Editing a nanobody against Glutamicibacter dTMP kinase

The target was dTMP kinase from Glutamicibacter, an enzyme that phosphorylates thymidine monophosphate on the way to DNA synthesis. The site was mostly helical, mixing charged, polar and nonpolar side chains, and the binder was a nanobody (VHH) of 114 residues.

Target sequence: MTQHNQSALTAPTASTSTHGCLVLLGMDGAGKSTAATALTEQLRAAGYAAVPRANPAGRRWLERYLEGRRSLLPVRWQDAIETSIRALNAVFTWLLAGFFPGWVVSDRHLFCQLALRRVRGLADGPWLEAAARGVLGSARVVVLDVDPFVALARVRARGEDEETLSYLMASRLEYLRLAKAYGWPVIDAGAEPTLVLERLRELMGT

Starting nanobody: QVQLQESGGGLVQAGGSLRLSCAASGSTIGNLVAGWYRQAPGKQREFVAISYYDISMYAGSVKGRFTISRDNAKNTVYLQMNSLEPEDTAVYYCNVLKGYSQYWGQGTQVTVSA

Co-folded model of the target and the binder:
């Protein structure tokens, strides 16, 4: 009783943190980009320096570059290109976090490619998970989770069709598996936006 | 590349059971994402069940009544449907994800009479 009460009454992490890196993961439609933008704005309003980062796979760029013929590339080459693009972005975010005197809020990370490989039935490869851990550094990771049908509605508003439902549901399951494996907190992103941001700020110590 | 063949549909009275099968060829389904969808006349295709590794997920309307499973030795995905209701009447489609593509079967008709 006494030790339990002491822990609850004297939470040692009540101090504010002035800098760090937060990585947002989760399925498409979970609200990662919206949360990253809103959180960055809220941190700035509270007096913190803050900058958002993205980690796209480059699929739409590649589709346009190949004039709609991306699907003609062997799956292995498409994955290699995505992995390279995400790795470069993750390295840049990692370097920025080392120098920036405020918060770096990253929308996605190299771990997203690991999740995609697993959902697509591709081998993890010998290096991807280790590389993802390496470029993560000391960043804090949060998984945003939402009802897959809510996520689907958000994705469909952007013009995607029914065939993304299976990817969304499997992607959700894989991010929850990663969160369990790595001890990453999971936040209900279907909650009111102000509550989502409040929970993120609590995890950051801001 | 992946070809899917559904079977096991038919006519059944309310409260009855059916087991649908989805035999895959052209590739092993292993731990690939596999699922079942259904489409009633005049309705949009809707999610029924999905299997991913040792995890399964179900639409709320079928949870507790339907069970998705797979037999990797037979390269087949199953949907065990118990306590069937007339509202379950639809064409049931098997779906598998591999690489950057989704693969669909031709569908099997399930009709549940009152």
């Amino acid at each position: 009783m006494t030790q339990h009460n002491q822990s609850a009454l004297t939470a040692p992490t009540a101090s504010t943190s002035t800098h760090g890196c937060l990585v947002l993961l989760g399925m498409d439609g979970a609200g990662k980009s919206t949360a990253a933008t809103a959180l960055t704005e809220q941190l700035r309003a509270a007096g913190y320096a803050a900058v958002p980062r993205a980690n796209p796979a480059g699929r739409r760029w590649l589709e346009r570059y190949l004039e709609g013929r991306r699907s003609l590339l062997p799956v292995r080459w498409q994955d290699a290109i995505e992995t390279s693009i995400r790795a470069l972005n993750a390295v840049f975010t990692w370097l920025l976090a080392g120098f920036f005197p405020g918060w770096v809020v990253s929308d996605r990370h190299l771990f997203c490619q690991l999740a995609l490989r697993r959902v697509r039935g591709l081998a993890d490869g010998p290096w991807l998970e280790a590389a993802a851990r390496g470029v993560l550094g000391s960043a804090r990771v949060v998984v945003l989770d939402v009802d897959p049908f809510v996520a689907l509605a958000r994705v469909r508003a952007r013009g995607e069709d029914e065939e993304t439902l299976s990817y969304l549901m499997a992607s959700r399951l894989e991010y929850l598996r990663l969160a369990k494996a790595y001890g990453w907190p999971v936040i209900d992103a279907g909650a009111e936006p102000t509550l989502v941001l409040e929970r993120l700020r609590e995890l950051m110590g801001t | 590349q992946v070809q899917l063949q559904e079977s096991g549909g038919g006519l059944v009275q309310a409260g009855g059971s059916l087991r649908l099968s989805c035999a895959a060829s052209g590739s092993t389904i292993g731990n690939l994402v596999a699922g079942w969808y259904r489409q009633a006349p005049g309705k949009q295709r809707e999610f029924v069940a999905i299997s991913y590794y040792d995890i399964s997920m179900y639409a709320g309307s079928v949870k507790g009544r339907f069970t998705i499973s797979r037999d990797n030795a037979k390269n087949t995905v199953y949907l065990q449907m118990n306590s069937l209701e007339p509202e379950d009447t639809a064409v049931y489609y098997c779906n598998v994800l591999k690489g950057y593509s989704q693969y669909w079967g031709q569908g099997t008709q399930v009709t549940v009479s009152a």

Residues are numbered sequentially along each chain, without an antibody numbering scheme. The site centred on target residues Thr164 to Arg177, together with Arg118 to Gly121 and a patch from Val75 to Glu82. All structures and binding effects here are model predictions, not experimental findings. Each round edited the best design so far, called the parent, and was compared with it.

1. G99P, in CDR3, was predicted to weaken binding greatly. The binder's Gly99 had made a backbone-to-backbone hydrogen bond with the target's Arg120, and with proline there the complex could not be modelled reliably. Proline has no amide hydrogen and restricts the backbone, either of which could have disrupted that pairing. The starting design remained the parent.

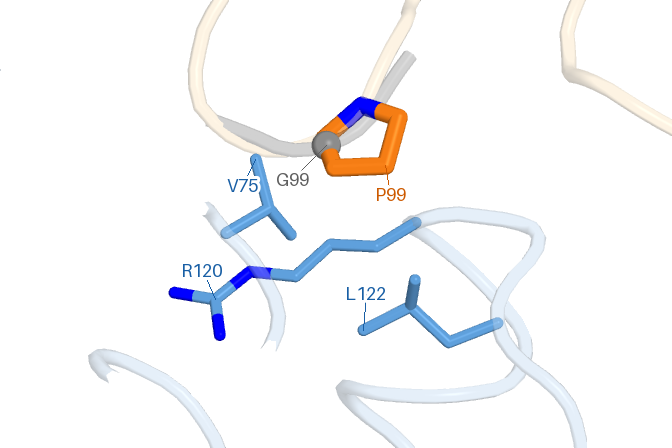
G99P near the target's Val75, Arg120 and Leu122, with the old side chain gray, the new one orange and target residues blue. Throughout, dashed lines are the polar contacts of just the one model drawn; the discussion ignores those that don't recur across predictions.

2. N95S and K98D, both in CDR3, together ranked worse and were dropped. The binder's Asn95 had hydrogen-bonded to the target's Ser166, which the shorter serine hardly reached. Position 98 only grazed target Arg120 as either lysine or aspartate, while binder Tyr52 gained a bond to the backbone of target Arg118. Losing the Ser166 bond was a plausible cause, but neither edit was tested alone.

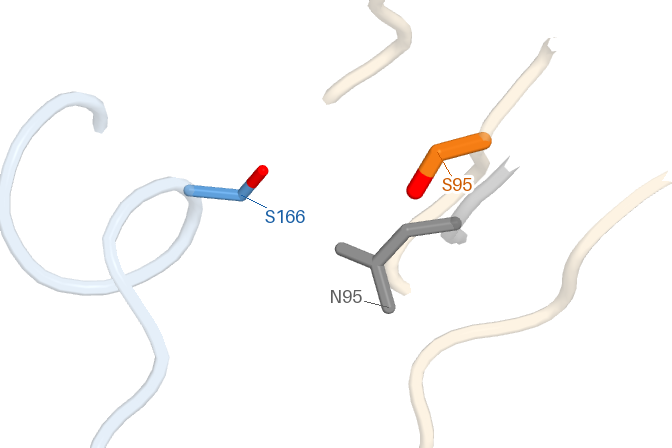
N95S beside the target's Ser166.

3. L32Y, in CDR1, underperformed by a wide margin in silico and was discarded. The binder's Leu32 had only brushed the target's Arg120 and Gly121, whereas tyrosine lay against both. The added contact did not explain the result, although a bulky ring may have been hard to accommodate beside this turn in the target.

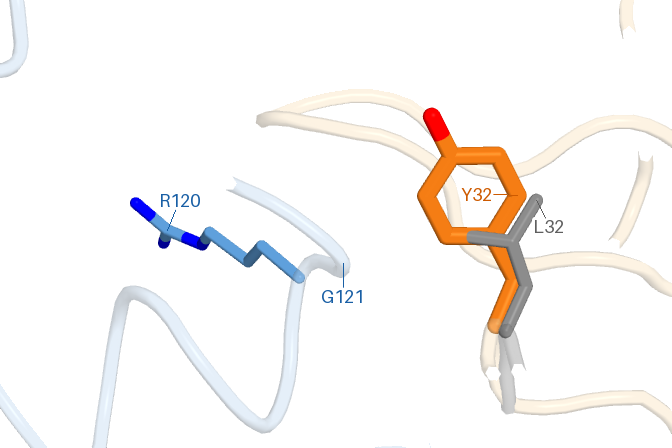
L32Y with the target's Arg120 and Gly121.

4. Q102E, in CDR3, was predicted to strengthen binding, and this design became the parent. The binder's Gln102 had made little contact with the target's Thr164 and Tyr167. Glutamate settled against Thr164 and hydrogen-bonded to both it and Ser166, while framework Tyr37 lost one bond to Ser166. A carboxylate is a strong hydrogen-bond acceptor, which probably suited these hydroxyl-bearing target residues.

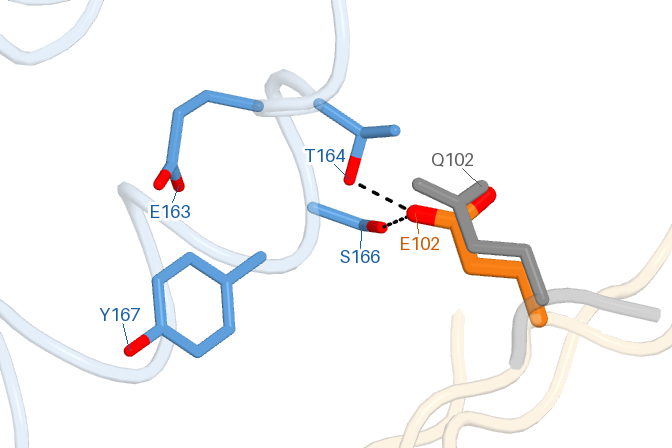
Q102E among the target's Glu163, Thr164, Ser166 and Tyr167.

5. I50Y, in CDR2, was predicted to destabilize the complex and was not kept. The binder's Ile50 had rested against the target's Ser166 and Met169, but tyrosine retained only Met169. Binder Tyr52 also lost contact with target Arg118, and binder Leu97 with Ser166, although Tyr37 regained its bond. The flat ring probably fitted this helix face less closely than isoleucine did.

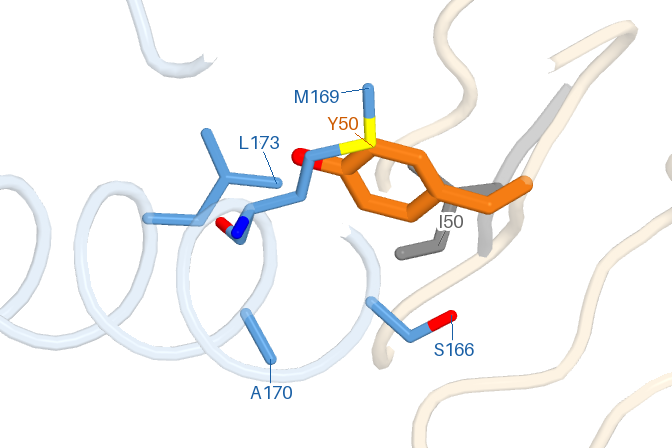
I50Y facing the target's Ser166, Met169, Ala170 and Leu173.

6. I55L, in CDR2, ranked better and was carried forward with Q102E. Both isomers touched the target's Leu173 and Arg177, so the visible differences lay elsewhere. On the binder, Val33 reached target Ser166, Tyr37 recovered its bond to that serine, and Phe47 met target Phe149, while Leu97 slipped off Ser166. Moving the side chain's branch point outward may have let the nanobody seat more comfortably.

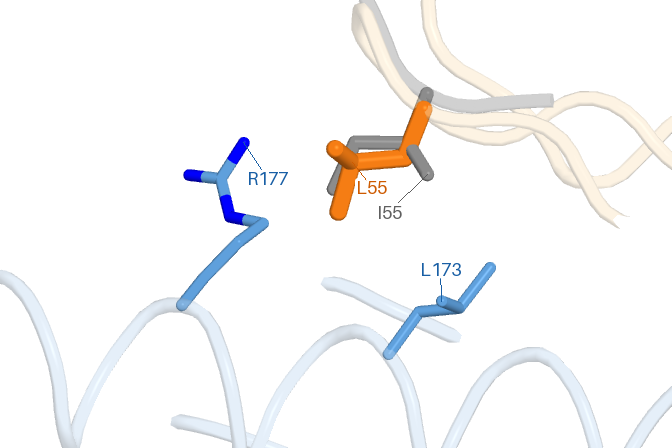
I55L against the target's Leu173 and Arg177.

7. M57E, in CDR2, left predicted binding essentially unchanged, so the parent was retained. The binder's Met57 had lain against the target's Pro148, Met169 and Leu173. Glutamate kept Leu173 and formed a salt bridge with target Arg172, while binder Val33 lost touch with Ser166. The charge pair may simply have offset the lost nonpolar contact and the cost of removing water from a carboxylate.

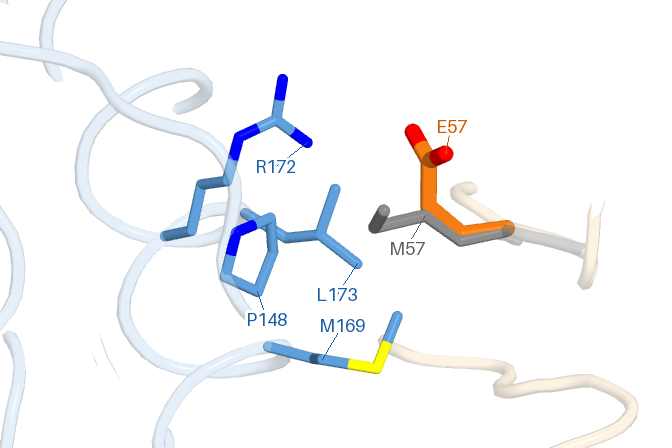
M57E with the target's Pro148, Met169, Arg172 and Leu173.

8. The pair Y52S in CDR2 and Y100I in CDR3 underperformed in silico and was set aside. The binder's Tyr52 had bridged the target's Arg118 and Val119 to the helix from Ala170 to Arg177; serine kept only a hydrogen bond to Glu174. Binder Tyr100 had touched target Val75, Gln78 and Arg120 and bonded to Glu82 and Arg120, whereas isoleucine met just Ser71 and Val75. Binder Tyr37 also lost its bonds to Ser166. A few new contacts nearby apparently failed to compensate, though the loss could not be assigned to either edit.

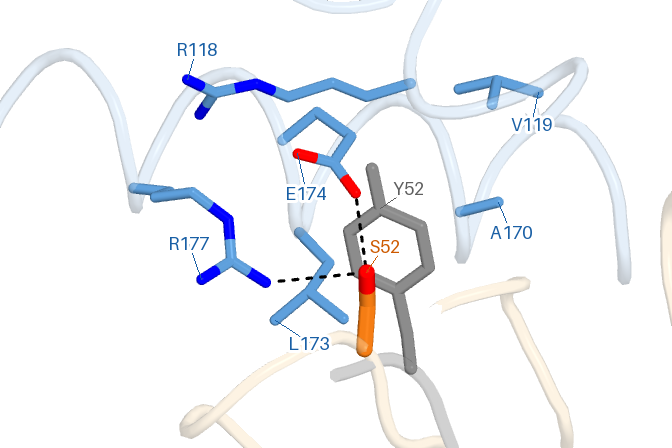
Y52S amid the target's Arg118, Val119, Leu173, Glu174 and Arg177.

9. Combining Y52H and D54E in CDR2 was predicted to stabilize the complex, and both edits joined the parent. Histidine was smaller than the binder's Tyr52 and gave up the target's Ala170, Arg177 and a bond to the Val119 backbone. It still touched Arg118, Val119, Leu173 and Glu174, and bonded to the last. Binder Asp54 had scarcely reached Arg177, but the longer glutamate formed a salt bridge with it. Elsewhere, binder Val33 shifted from Ser166 to Val119, Leu97 returned to Ser166, and Glu102 lost its bond there. The compact ring and longer acid may have complemented each other, but their contributions were not separated.

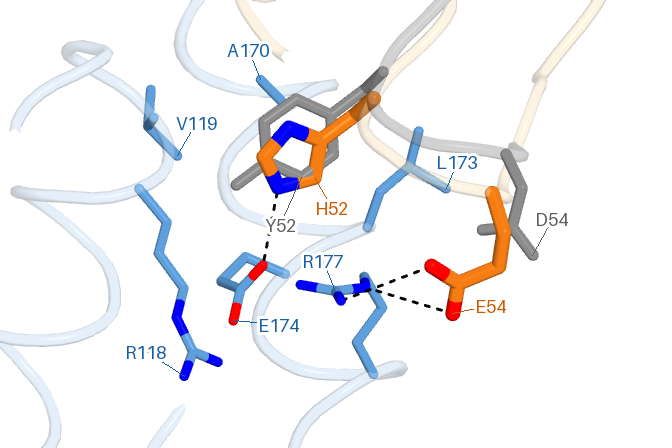
Y52H and D54E beside the target's Arg118, Val119, Leu173, Glu174 and Arg177.

10. G99F with Y100G, in CDR3, ranked about level with the parent and was not adopted. Glycine at binder position 100 gave up nearly all of the tyrosine's contacts. Phenylalanine at 99 touched the target's Val75 and Leu122 and preserved the backbone bond with Arg120, while binder Glu102 bonded to Ser166 again. The new ring may have made up for the one removed next door.

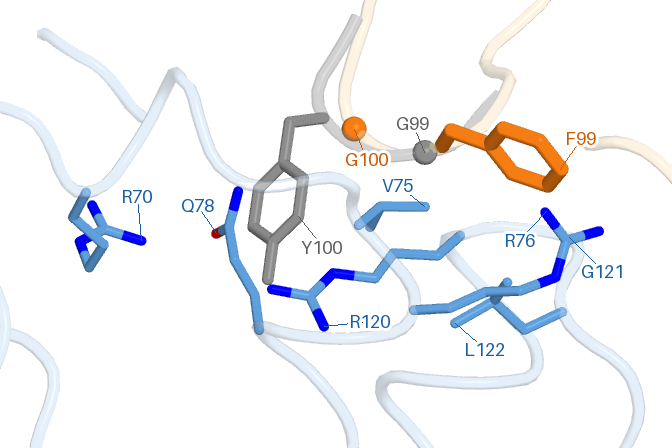
G99F and Y100G near the target's Val75, Gln78, Arg120 and Leu122.

11. Y53F, in CDR2, made no appreciable difference to predicted binding, and the parent kept its tyrosine. Either ring lay against the target's Arg118 and Arg177. Aromatic faces often pair well with arginine side chains, and the hydroxyl seemed to add little here.

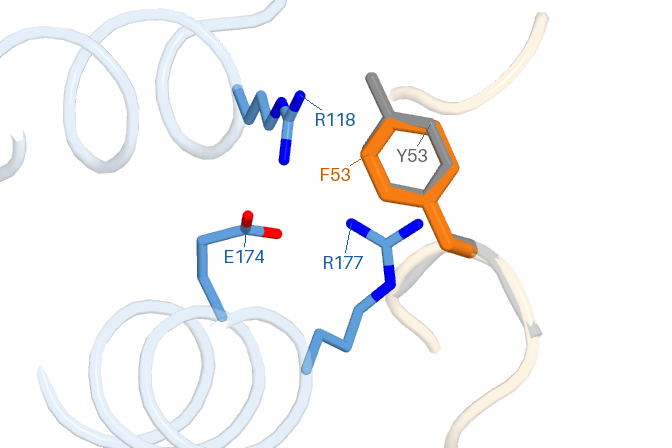
Y53F with the target's Arg118, Glu174 and Arg177.

12. M57A, in CDR2, performed much like the parent in silico and was not retained. The binder's Met57 had touched the target's Pro148, Met169, Arg172 and Leu173, while alanine only skimmed Met169. Together with round 7, this suggested that position 57 contributed little overall, despite its broad contact.

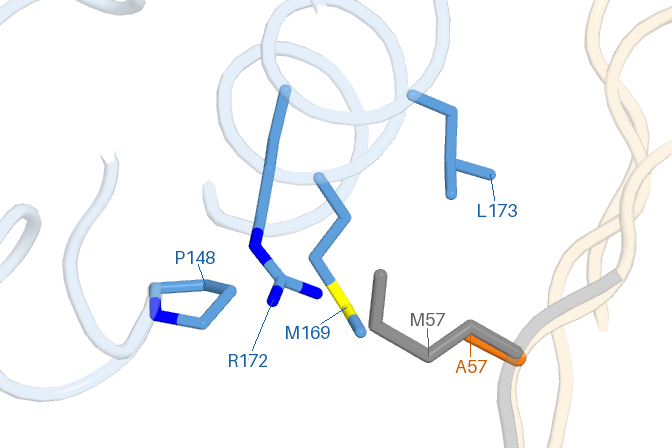
M57A opposite the target's Pro148, Met169, Arg172 and Leu173.

13. L32I in CDR1 and I50T in CDR2 were jointly predicted to weaken binding, so neither was kept. Binder position 32 touched the target's Gly121 as either isomer. The smaller, more polar threonine at 50 held Met169 but lost Ser166, and binder Tyr37 lost a bond to that serine as Glu102 gained one. The resemblance to round 5 pointed toward position 50, without excluding a cost from L32I.

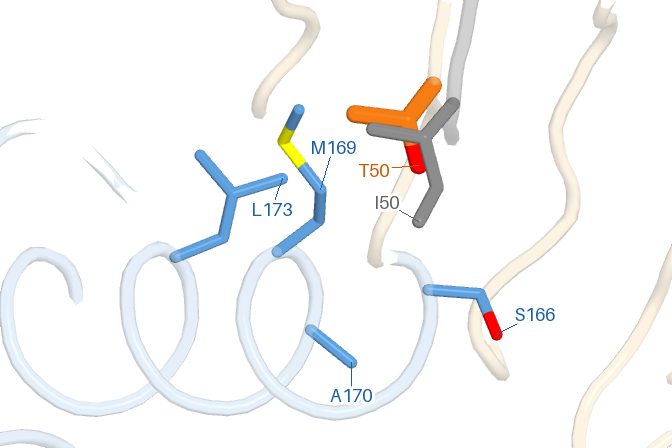
I50T facing the target's Ser166, Met169, Ala170 and Leu173.

14. Y53L and E54K, in CDR2, ranked about the same as the parent, which stayed in place. Leucine at binder position 53 kept the target's Arg177 but lost Arg118. Lysine at 54 abolished the salt bridge with Arg177 and found no lasting partner. The contacts did not explain this tolerance, which cautioned against crediting the gain in round 9 to the salt bridge alone.

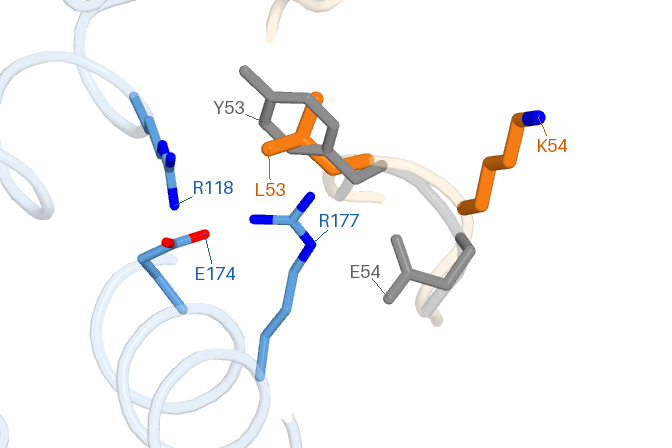
Y53L and E54K near the target's Arg118, Glu174 and Arg177.

15. Y100F, in CDR3, was predicted to be roughly neutral and was not carried forward. Phenylalanine preserved the ring's contacts with the target's Val75, Gln78 and Arg120, but lost the hydrogen bonds to Glu82 and Arg120. Binder Glu102 gained contact with target Tyr167, while Phe47 left target Leu165 and His52 left target Val119. The tyrosine's bonds may have been worth little more than the bonds to water they replaced.

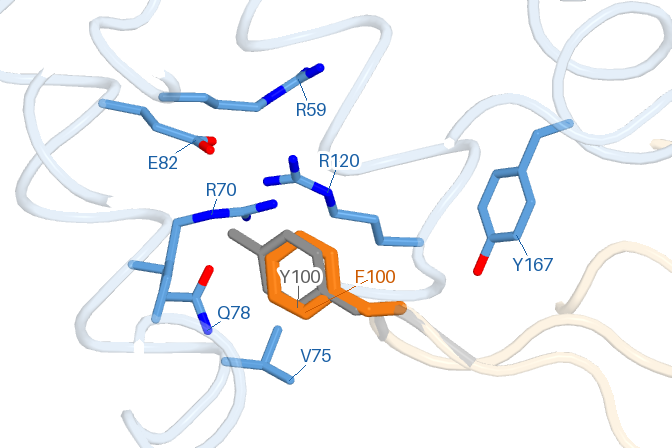
Y100F among the target's Val75, Gln78, Glu82 and Arg120.

16. With G99E and Y100L in CDR3, the design matched the parent closely in silico and did not replace it. Glutamate at binder position 99 touched the target's Val75 and kept the backbone bond with Arg120. Leucine at 100 traded the tyrosine's polar bonds and its Val75 and Gln78 contacts for Val119 and Tyr167, while staying against Arg120. Binder Glu102 bonded to Ser166, as framework Tyr37 and Phe47 lost some contacts. The loop appeared to accept several side-chain arrangements around the same backbone pairing.

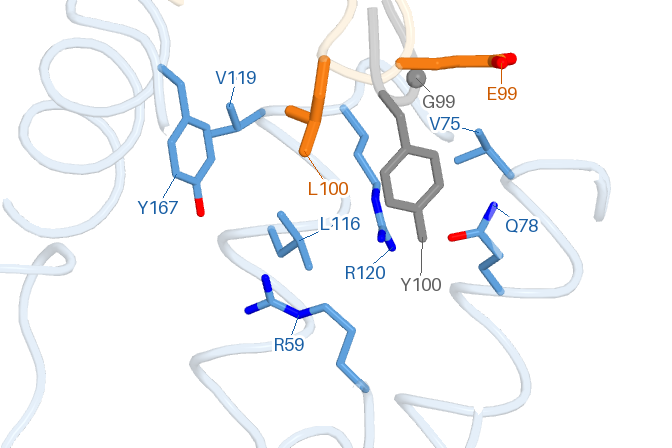
G99E and Y100L near the target's Val75, Val119, Arg120 and Tyr167.

17. I50P in CDR2 together with G99I in CDR3 ranked far worse and was rejected. Isoleucine at binder position 99 touched the target's Val75 and Leu122 and retained the Arg120 bond, much as phenylalanine had. Proline at 50 kept Met169 but exchanged Ser166 for Leu173. Among other shifts, binder Tyr37 lost its bonds to Ser166 and Val33 left target Val119. Proline may have distorted the strand carrying position 50, although the pairing left the cause unproven.

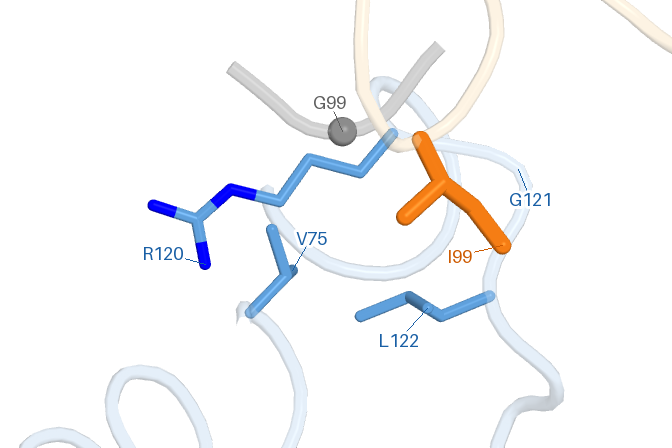
G99I beside the target's Val75, Arg120, Gly121 and Leu122.

The best design overall came from round 9 and carried Y52H, D54E, I55L and Q102E. It ranked far better than the starting nanobody, and its interface was predicted with confidence.

Final nanobody: QVQLQESGGGLVQAGGSLRLSCAASGSTIGNLVAGWYRQAPGKQREFVAISHYELSMYAGSVKGRFTISRDNAKNTVYLQMNSLEPEDTAVYYCNVLKGYSEYWGQGTQVTVSA

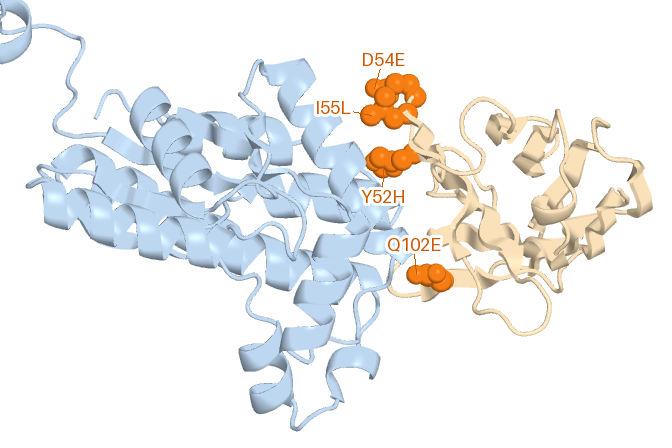
The whole final complex, with the target pale blue, the binder pale orange and side chains that differ from the start as orange spheres.

For this target, the predictions favored a binder fitted closely to the helix bearing Ser166 and Met169. Binder Tyr37 and Asn95 supplied hydrogen bonds to Ser166, while Val33, Phe47, Ile50 and Leu97 provided nonpolar contact along that face. A carboxylate at 102 suited target Thr164. Farther along, the model preferred leucine at 55 against target Leu173 and Arg177. It also favored histidine at 52, bonded to target Glu174, in combination with glutamate at 54 near Arg177.

In CDR3, the predictions favored preserving the backbone bond from position 99 to target Arg120, with some freedom in the side chains at 99 and 100. Positions 53 and 57 were also forgiving. They argued against proline at 99, tyrosine at 32 and replacing Ile50, since every design that did so ranked worse. Serine at 52 or 95 also warranted caution, though each was tried only alongside another edit.